Engineer: The target is the BFN domain of bifunctional nuclease 1 from Oryza sativa subsp. japonica: CVQNNPRVLRLRDSAPHHAIVLKMEDGSDLLLPIIVMETPSIMLLAALRNIRIPRPTIYNVVKEMTERMGYAVRLVRITEMVHDAYYSRLYLAKIGNEEETISLDLKPSDAINIAFRCKVPIQVNRRIAYNNGLKV

The starting nanobody, numbered sequentially, is: EVQLVESGGRLVRTGGSLRLSCAASGDASSIVEYGWFRQAPGKEREVVAEIERYGTSGWHADFVKGRFTISRDNAKNTVYLQMNSLKPEDTAVYYCAALSPYSDRNDYDHWGQGTQVTVSS

Here is the predicted structure of the unmutated complex.
Amino acid sequence: CVQNNPRVLRLRDSAPHHAIVLKMEDGSDLLLPIIVMETPSIMLLAALRNIRIPRPTIYNVVKEMTERMGYAVRLVRITEMVHDAYYSRLYLAKIGNEEETISLDLKPSDAINIAFRCKVPIQVNRRIAYNNGLKV
Amino acid sequence: EVQLVESGGRLVRTGGSLRLSCAASGDASSIVEYGWFRQAPGKEREVVAEIERYGTSGWHADFVKGRFTISRDNAKNTVYLQMNSLKPEDTAVYYCAALSPYSDRNDYDHWGQGTQVTVSS
């Protein structure tokens, strides 16, 4: 399952919590809501709405830092759910040598923010999407 | 690119155990997910188990749950399938598959040649 256009929802009865909603683009039409803290959700929403922020966000710093160090972000993957928490990995490849890859564990909210700014795919393990996704 | 070579398939008796191995080479460090599939004669290929390259446990199809266990050793770029309590219905060619980060559809894009498992009565 692949998602390239995440959405942010405010949960009306779960303040201060928000949801990032991933719509699967593999023909399943499943929606995967991921409960996140307010700050990452606001930062994603600002990016989605193309709101100019005067100072770089930490996510912009990550993008620039990795590129200046010779690595490009290639994808984010939601890999498992443990005790109702989703896990994700950020995959990077060396610029000029796609065979040299590294990966990092990080929270989905941060990973999705980075993926959107880097314009790379967000993948969801198919079993997670199937078991936890909502049919529209 | 990525090459996958399965090994360990052989003839075993009902109730026996067997461990399959799949060694990945080439661009193997880029693999994000492994899978085991099987195909019996005259039947469609079916998924047996899947595992994330980085994760705590795998997914197993219901018809093998409790009997088969997928695992991996990332240092060796190798994925395993431990097969216990084997039944004649498990007789098939078993295939290793891998998902690269560059797949357009999040579908397994690398396949091994297969290893034959035969379970006798």
């Amino acid at each position: 399952c692949v998602q390239n256009n995440p959405r942010v929802l405010r949960l009306r009865d779960s303040a201060p919590h928000h949801a990032i909603v991933l719509k699967m683009e593999d023909g399943s039409d499943l929606l995967l809501p991921i409960i996140v803290m307010e700050t990452p959700s606001i930062m994603l929403l600002a990016a989605l709405r193309n709101i100019r922020i005067p100072r770089p966000t930490i996510y912009n710093v990550v993008k620039e830092m990795t590129e200046r160090m010779g690595y490009a972000v290639r994808l984010v993957r939601i890999t498992e759910m443990v005790h109702d928490a989703y896990y994700s990995r950020l995959y990077l490849a060396k610029i000029g040598n796609e065979e040299e890859t590294i990966s990092l564990d990080l929270k989905p909210s941060d990973a999705i923010n980075i993926a959107f700014r880097c314009k790379v795919p967000i993948q969801v393990n198919r079993r997670i999407a199937y078991n936890n996704g909502l049919k529209v | 690119e990525v090459q996958l070579v399965e090994s360990g398939g052989r003839l075993v008796r009902t109730g026996g155990s067997l461990r399959l191995s799949c060694a990945a080479s080439g661009d193997a460090s880029s693999i994000v997910e492994y899978g085991w599939f099987r195909q019996a004669p005259g039947k469609e290929r079916e998924v047996v188990a899947e595992i994330e390259r980085y994760g705590t446990s795998g997914w197993h199809a219901d018809f093998v749950k409790g009997r088969f266990t997928i695992s991996r050793d990332n240092a060796k770029n190798t994925v395993y399938l431990q097969m216990n309590s084997l039944k004649p219905e498990d007789t098939a060619v078993y295939y290793c598959a891998a998902l690269s980060p560059y797949s357009d559809r999040n579908d397994y894009d690398h396949w091994g040649q297969g290893t034959q498992v035969t379970v006798s009565s």

Analyst: All structures and binding changes here are computed rather than measured, reflecting how a prediction model rates each variant's interface.

Engineer: What does E52T do in the binder's CDR2?

Analyst: Computed binding goes down sharply. Glu52 forms a salt bridge with target Arg77, hydrogen-bonds to Asn125 and rests against Thr79. Threonine is shorter and uncharged, so it probably cannot replace those links, though this mutant cannot be placed reliably on the target.

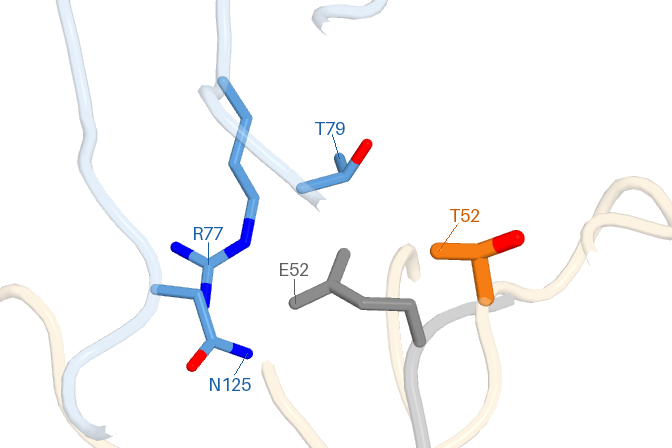
E52T, with the old side chain gray, the new one orange, and target Arg77, Thr79 and Asn125 blue. Dashes in these pictures mark polar contacts in a single prediction; the text counts only contacts that most of the models share.

Engineer: And A28T, in CDR1?

Analyst: Predicted binding is essentially unchanged. Neither residue holds a lasting contact with the target, so the added hydroxyl has no obvious partner. Ala28 stays.

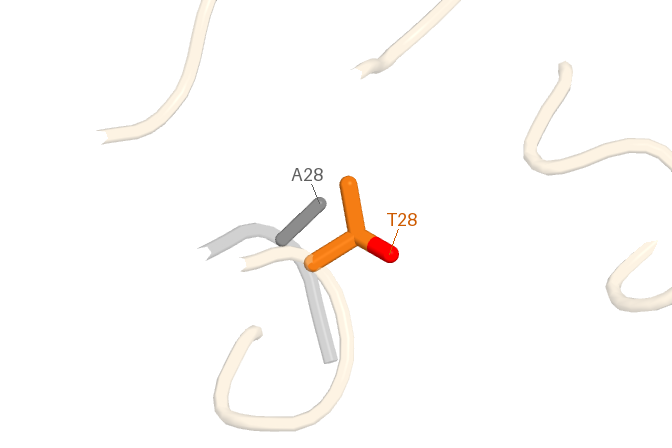
A28T, with no target residue near enough to draw.

Engineer: How does S57T fare in CDR2?

Analyst: It is a poorer predicted binder. Unlike serine, Thr57 hydrogen-bonds through its backbone to target Glu80. However, binder Ser29 loses its bond to target Glu99, and binder Tyr54 leaves target Tyr91. Those losses may outweigh the gain.

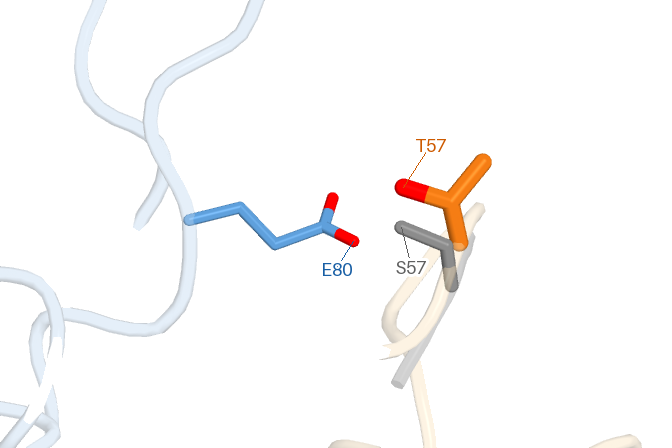
S57T beside target Glu80.

Engineer: What about R105N, in CDR3?

Analyst: The calculation slightly favors it, making this mutant the current lead. Arg105 has no stable partner, and asparagine only grazes target Cys1. The benefit may be indirect, since binder Tyr108 now lies against target Arg126 and hydrogen-bonds to it.

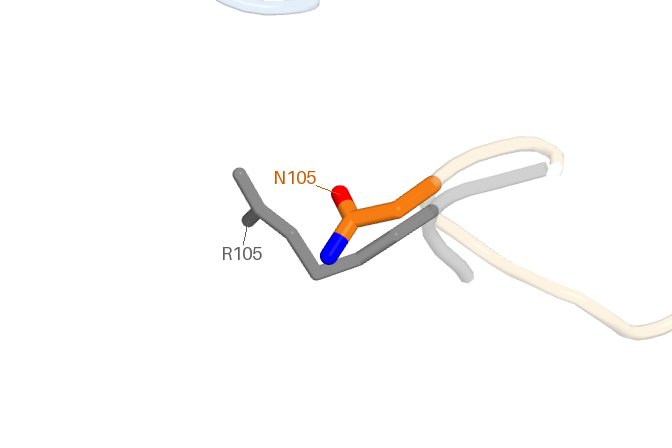
R105N, with no target residue close enough to show.

Engineer: On that background, what does R53W do in CDR2?

Analyst: It slightly outperforms in silico and is carried forward. Arg53 brushes target Tyr91, whereas tryptophan finds no steady contact. Elsewhere, hydrogen bonds form to target Asn125 and Gln123 while others to Arg77 and Val124 disappear, leaving no clear explanation.

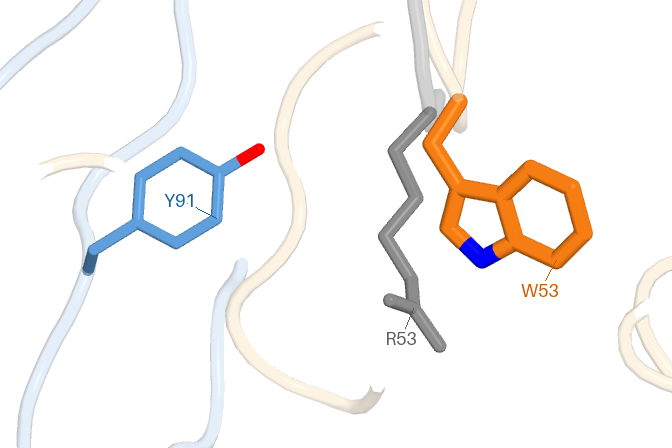
R53W near target Tyr91.

Engineer: And T56Y, in the same loop?

Analyst: Computed binding holds level, so Thr56 stays. Threonine hydrogen-bonds to target Glu80 through both backbone and side chain, while the bulkier tyrosine hardly meets it. That suggests these bonds contribute little.

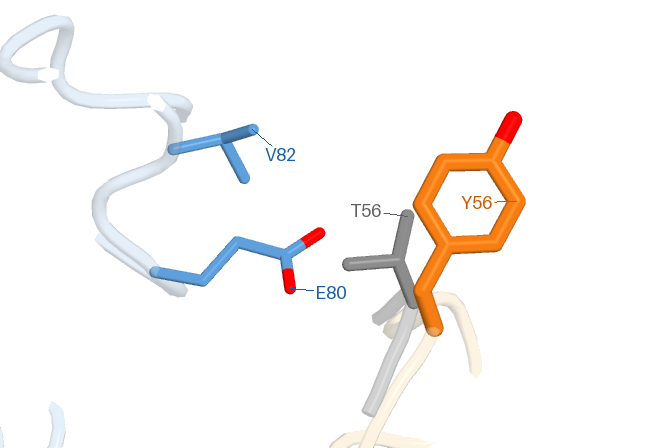
T56Y with target Glu80 and Val82.

Engineer: What happens with S30T, in CDR1?

Analyst: The calculation has no real preference, and the current lead stands. Both small hydroxyl residues sit against target Thr101, so the extra methyl group seems tolerated without adding much.

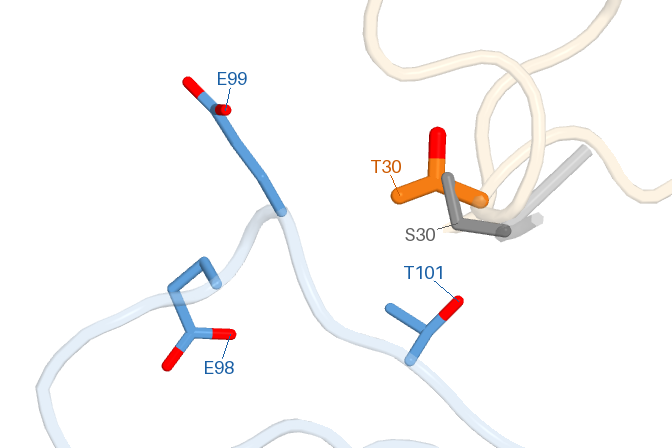
S30T with target Glu98, Glu99 and Thr101.

Engineer: How about S29H next door?

Analyst: This mutant is predicted to bind more weakly. Ser29's hydroxyl hydrogen-bonds to the backbone of target Thr101. Histidine bonds to that residue through its own backbone instead, and binder Ser30 loses its packing there. The ring may be too large for this close approach.

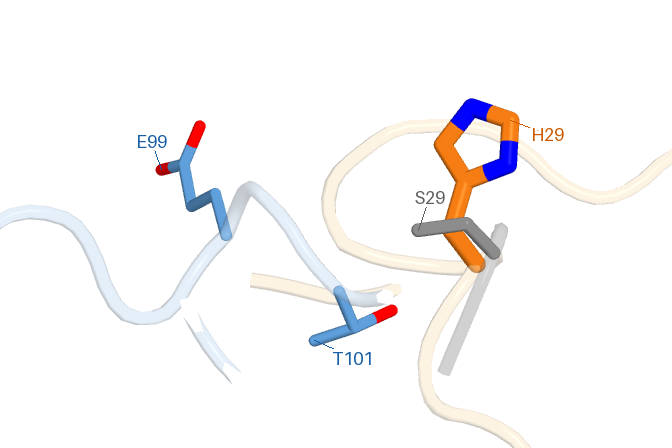
S29H beside target Glu99 and Thr101.

Engineer: What does W59E do in CDR2?

Analyst: It is strongly disfavored by the calculation. Trp59 lies against target Arg127, and a broad aromatic face generally suits arginine. Glutamate offers an opposite charge, yet the model finds no dependable bound arrangement. The lost ring surface is a plausible cause.

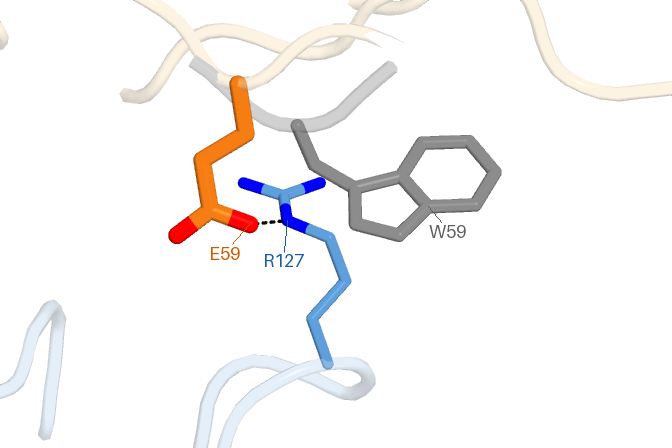
W59E beside target Arg127.

Engineer: And E33L, in CDR1?

Analyst: Predicted binding barely moves, and Glu33 is retained. Glutamate forms salt bridges with target Arg77 and Arg126 and a hydrogen bond with Asn125, while leucine only skims Arg77 and Asn125. New hydrogen bonds from binder Ser29, Tyr102 and Asn105 may compensate. A salt bridge in a model is not necessarily essential.

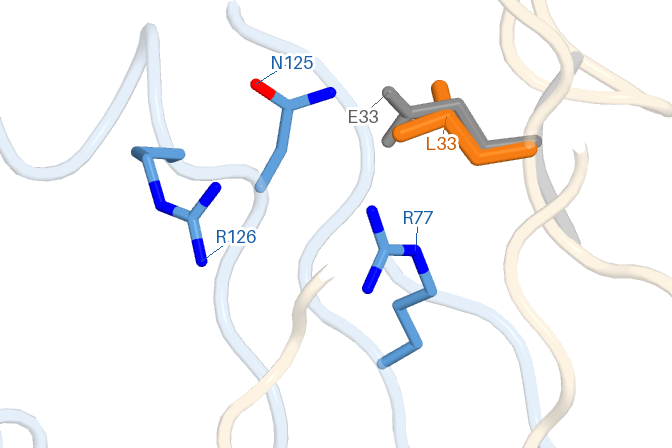
E33L with target Arg77, Asn125 and Arg126.

Engineer: What about Y54F and G55A in CDR2, together with P101V in CDR3?

Analyst: This mutant is a better predicted binder and becomes the current lead. Phe54 keeps tyrosine's packing against target Arg89. Ala55 settles against target Glu80, which glycine scarcely reaches. Binder Val101 keeps proline's contact with target Leu75 and adds Tyr91, though a backbone hydrogen bond to target Gln123 goes. Fuller nonpolar packing may explain the gain, but no single change can take the credit.

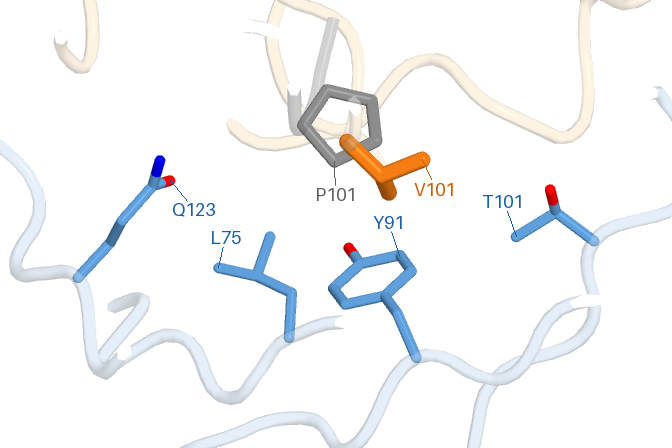
P101V with target Leu75, Tyr91, Thr101 and Gln123.

Engineer: From there, how does T56S fare?

Analyst: Computed binding goes up slightly, and serine is kept. It makes the same backbone and side-chain hydrogen bonds to target Glu80 as threonine, so the contacts do not explain why dropping the methyl group helps.

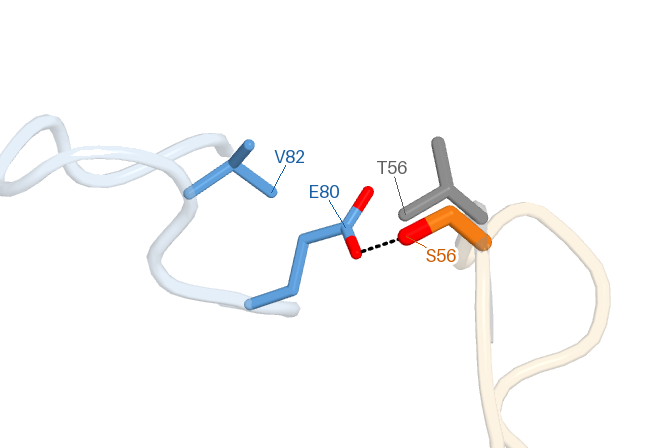
T56S with target Glu80 and Val82.

Engineer: What if F54Y puts the tyrosine back?

Analyst: It is about even in silico, so Phe54 stays. Either ring rests on target Arg89. With tyrosine, binder Ala55 and Ser56 lose their contacts with target Glu80 while hydrogen bonds appear elsewhere. The hydroxyl seems to matter little overall.

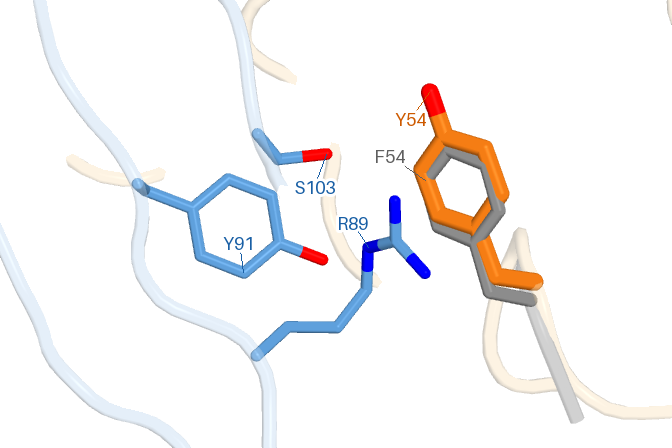
F54Y with target Arg89, Tyr91 and Ser103.

Engineer: And W53R, restoring the arginine?

Analyst: It is predicted to bind slightly more tightly and becomes the current lead. Arg53 again grazes target Tyr91, where tryptophan has no lasting contact, and binder Ser56 loses its bonds to target Glu80. The contacts do not account for the gain. Since each direction of this swap is slightly favored on its own background, neither residue looks inherently preferable.

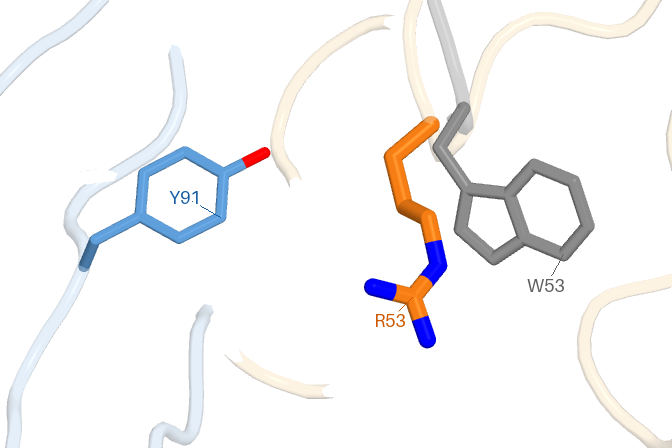
W53R near target Tyr91.

Engineer: What does S29L do in CDR1?

Analyst: It underperforms in silico, so Ser29 stays. Serine nestles against target Thr101 and hydrogen-bonds to its backbone. Leucine's side chain cannot make that bond and has only glancing contact. Together with the histidine result, this suggests the site suits a small polar residue.

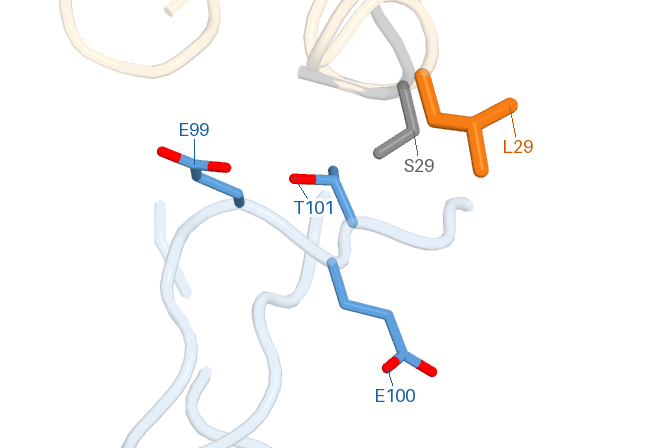
S29L with target Glu99, Glu100 and Thr101.

Engineer: Which design comes out best overall?

Analyst: The one carrying Y54F, G55A, T56S, P101V and R105N. It is a far better predicted binder than the start, with a confidently modelled interface: EVQLVESGGRLVRTGGSLRLSCAASGDASSIVEYGWFRQAPGKEREVVAEIERFASSGWHADFVKGRFTISRDNAKNTVYLQMNSLKPEDTAVYYCAALSVYSDNNDYDHWGQGTQVTVSS

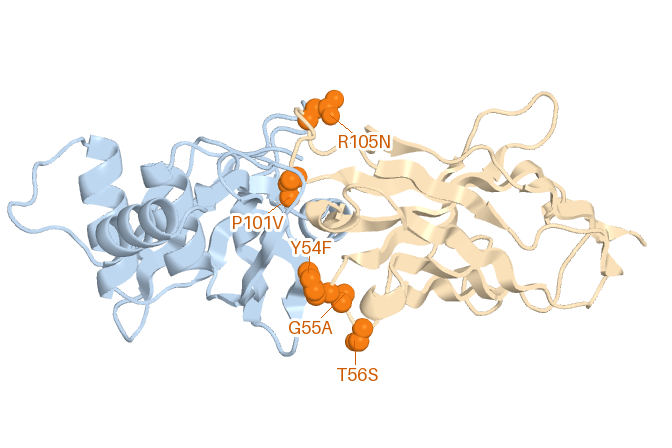
The whole final complex, with the target pale blue, the binder pale orange and side chains that differ from the start as orange spheres.

Engineer: So what does this target want from a binder?

Analyst: The predictions favor acidic and aromatic side chains facing its arginines. The strongest evidence is for binder Glu52 against target Arg77 and binder Trp59 against target Arg127. Binder Glu50 also forms salt bridges with target Arg126 and Arg127 but is untested, while binder Glu33 can give way to leucine at little predicted cost. At binder position 54, either phenylalanine or tyrosine suits target Arg89.

In CDR1, the calculation favors a small hydrogen-bonding serine at position 29, beside the backbone of target Thr101. In CDR3, the preferred design sets nonpolar Val101 against target Leu75 and Tyr91, a change supported only together with binder Phe54 and Ala55. Binder Tyr102, Asn106 and Tyr108 add modelled packing and hydrogen bonds, and binder Asn105 and Ser56 are mild preferences.

The predictions argue against threonine at binder positions 52 and 57, glutamate in place of the ring at 59, and bulky residues such as histidine or leucine at 29.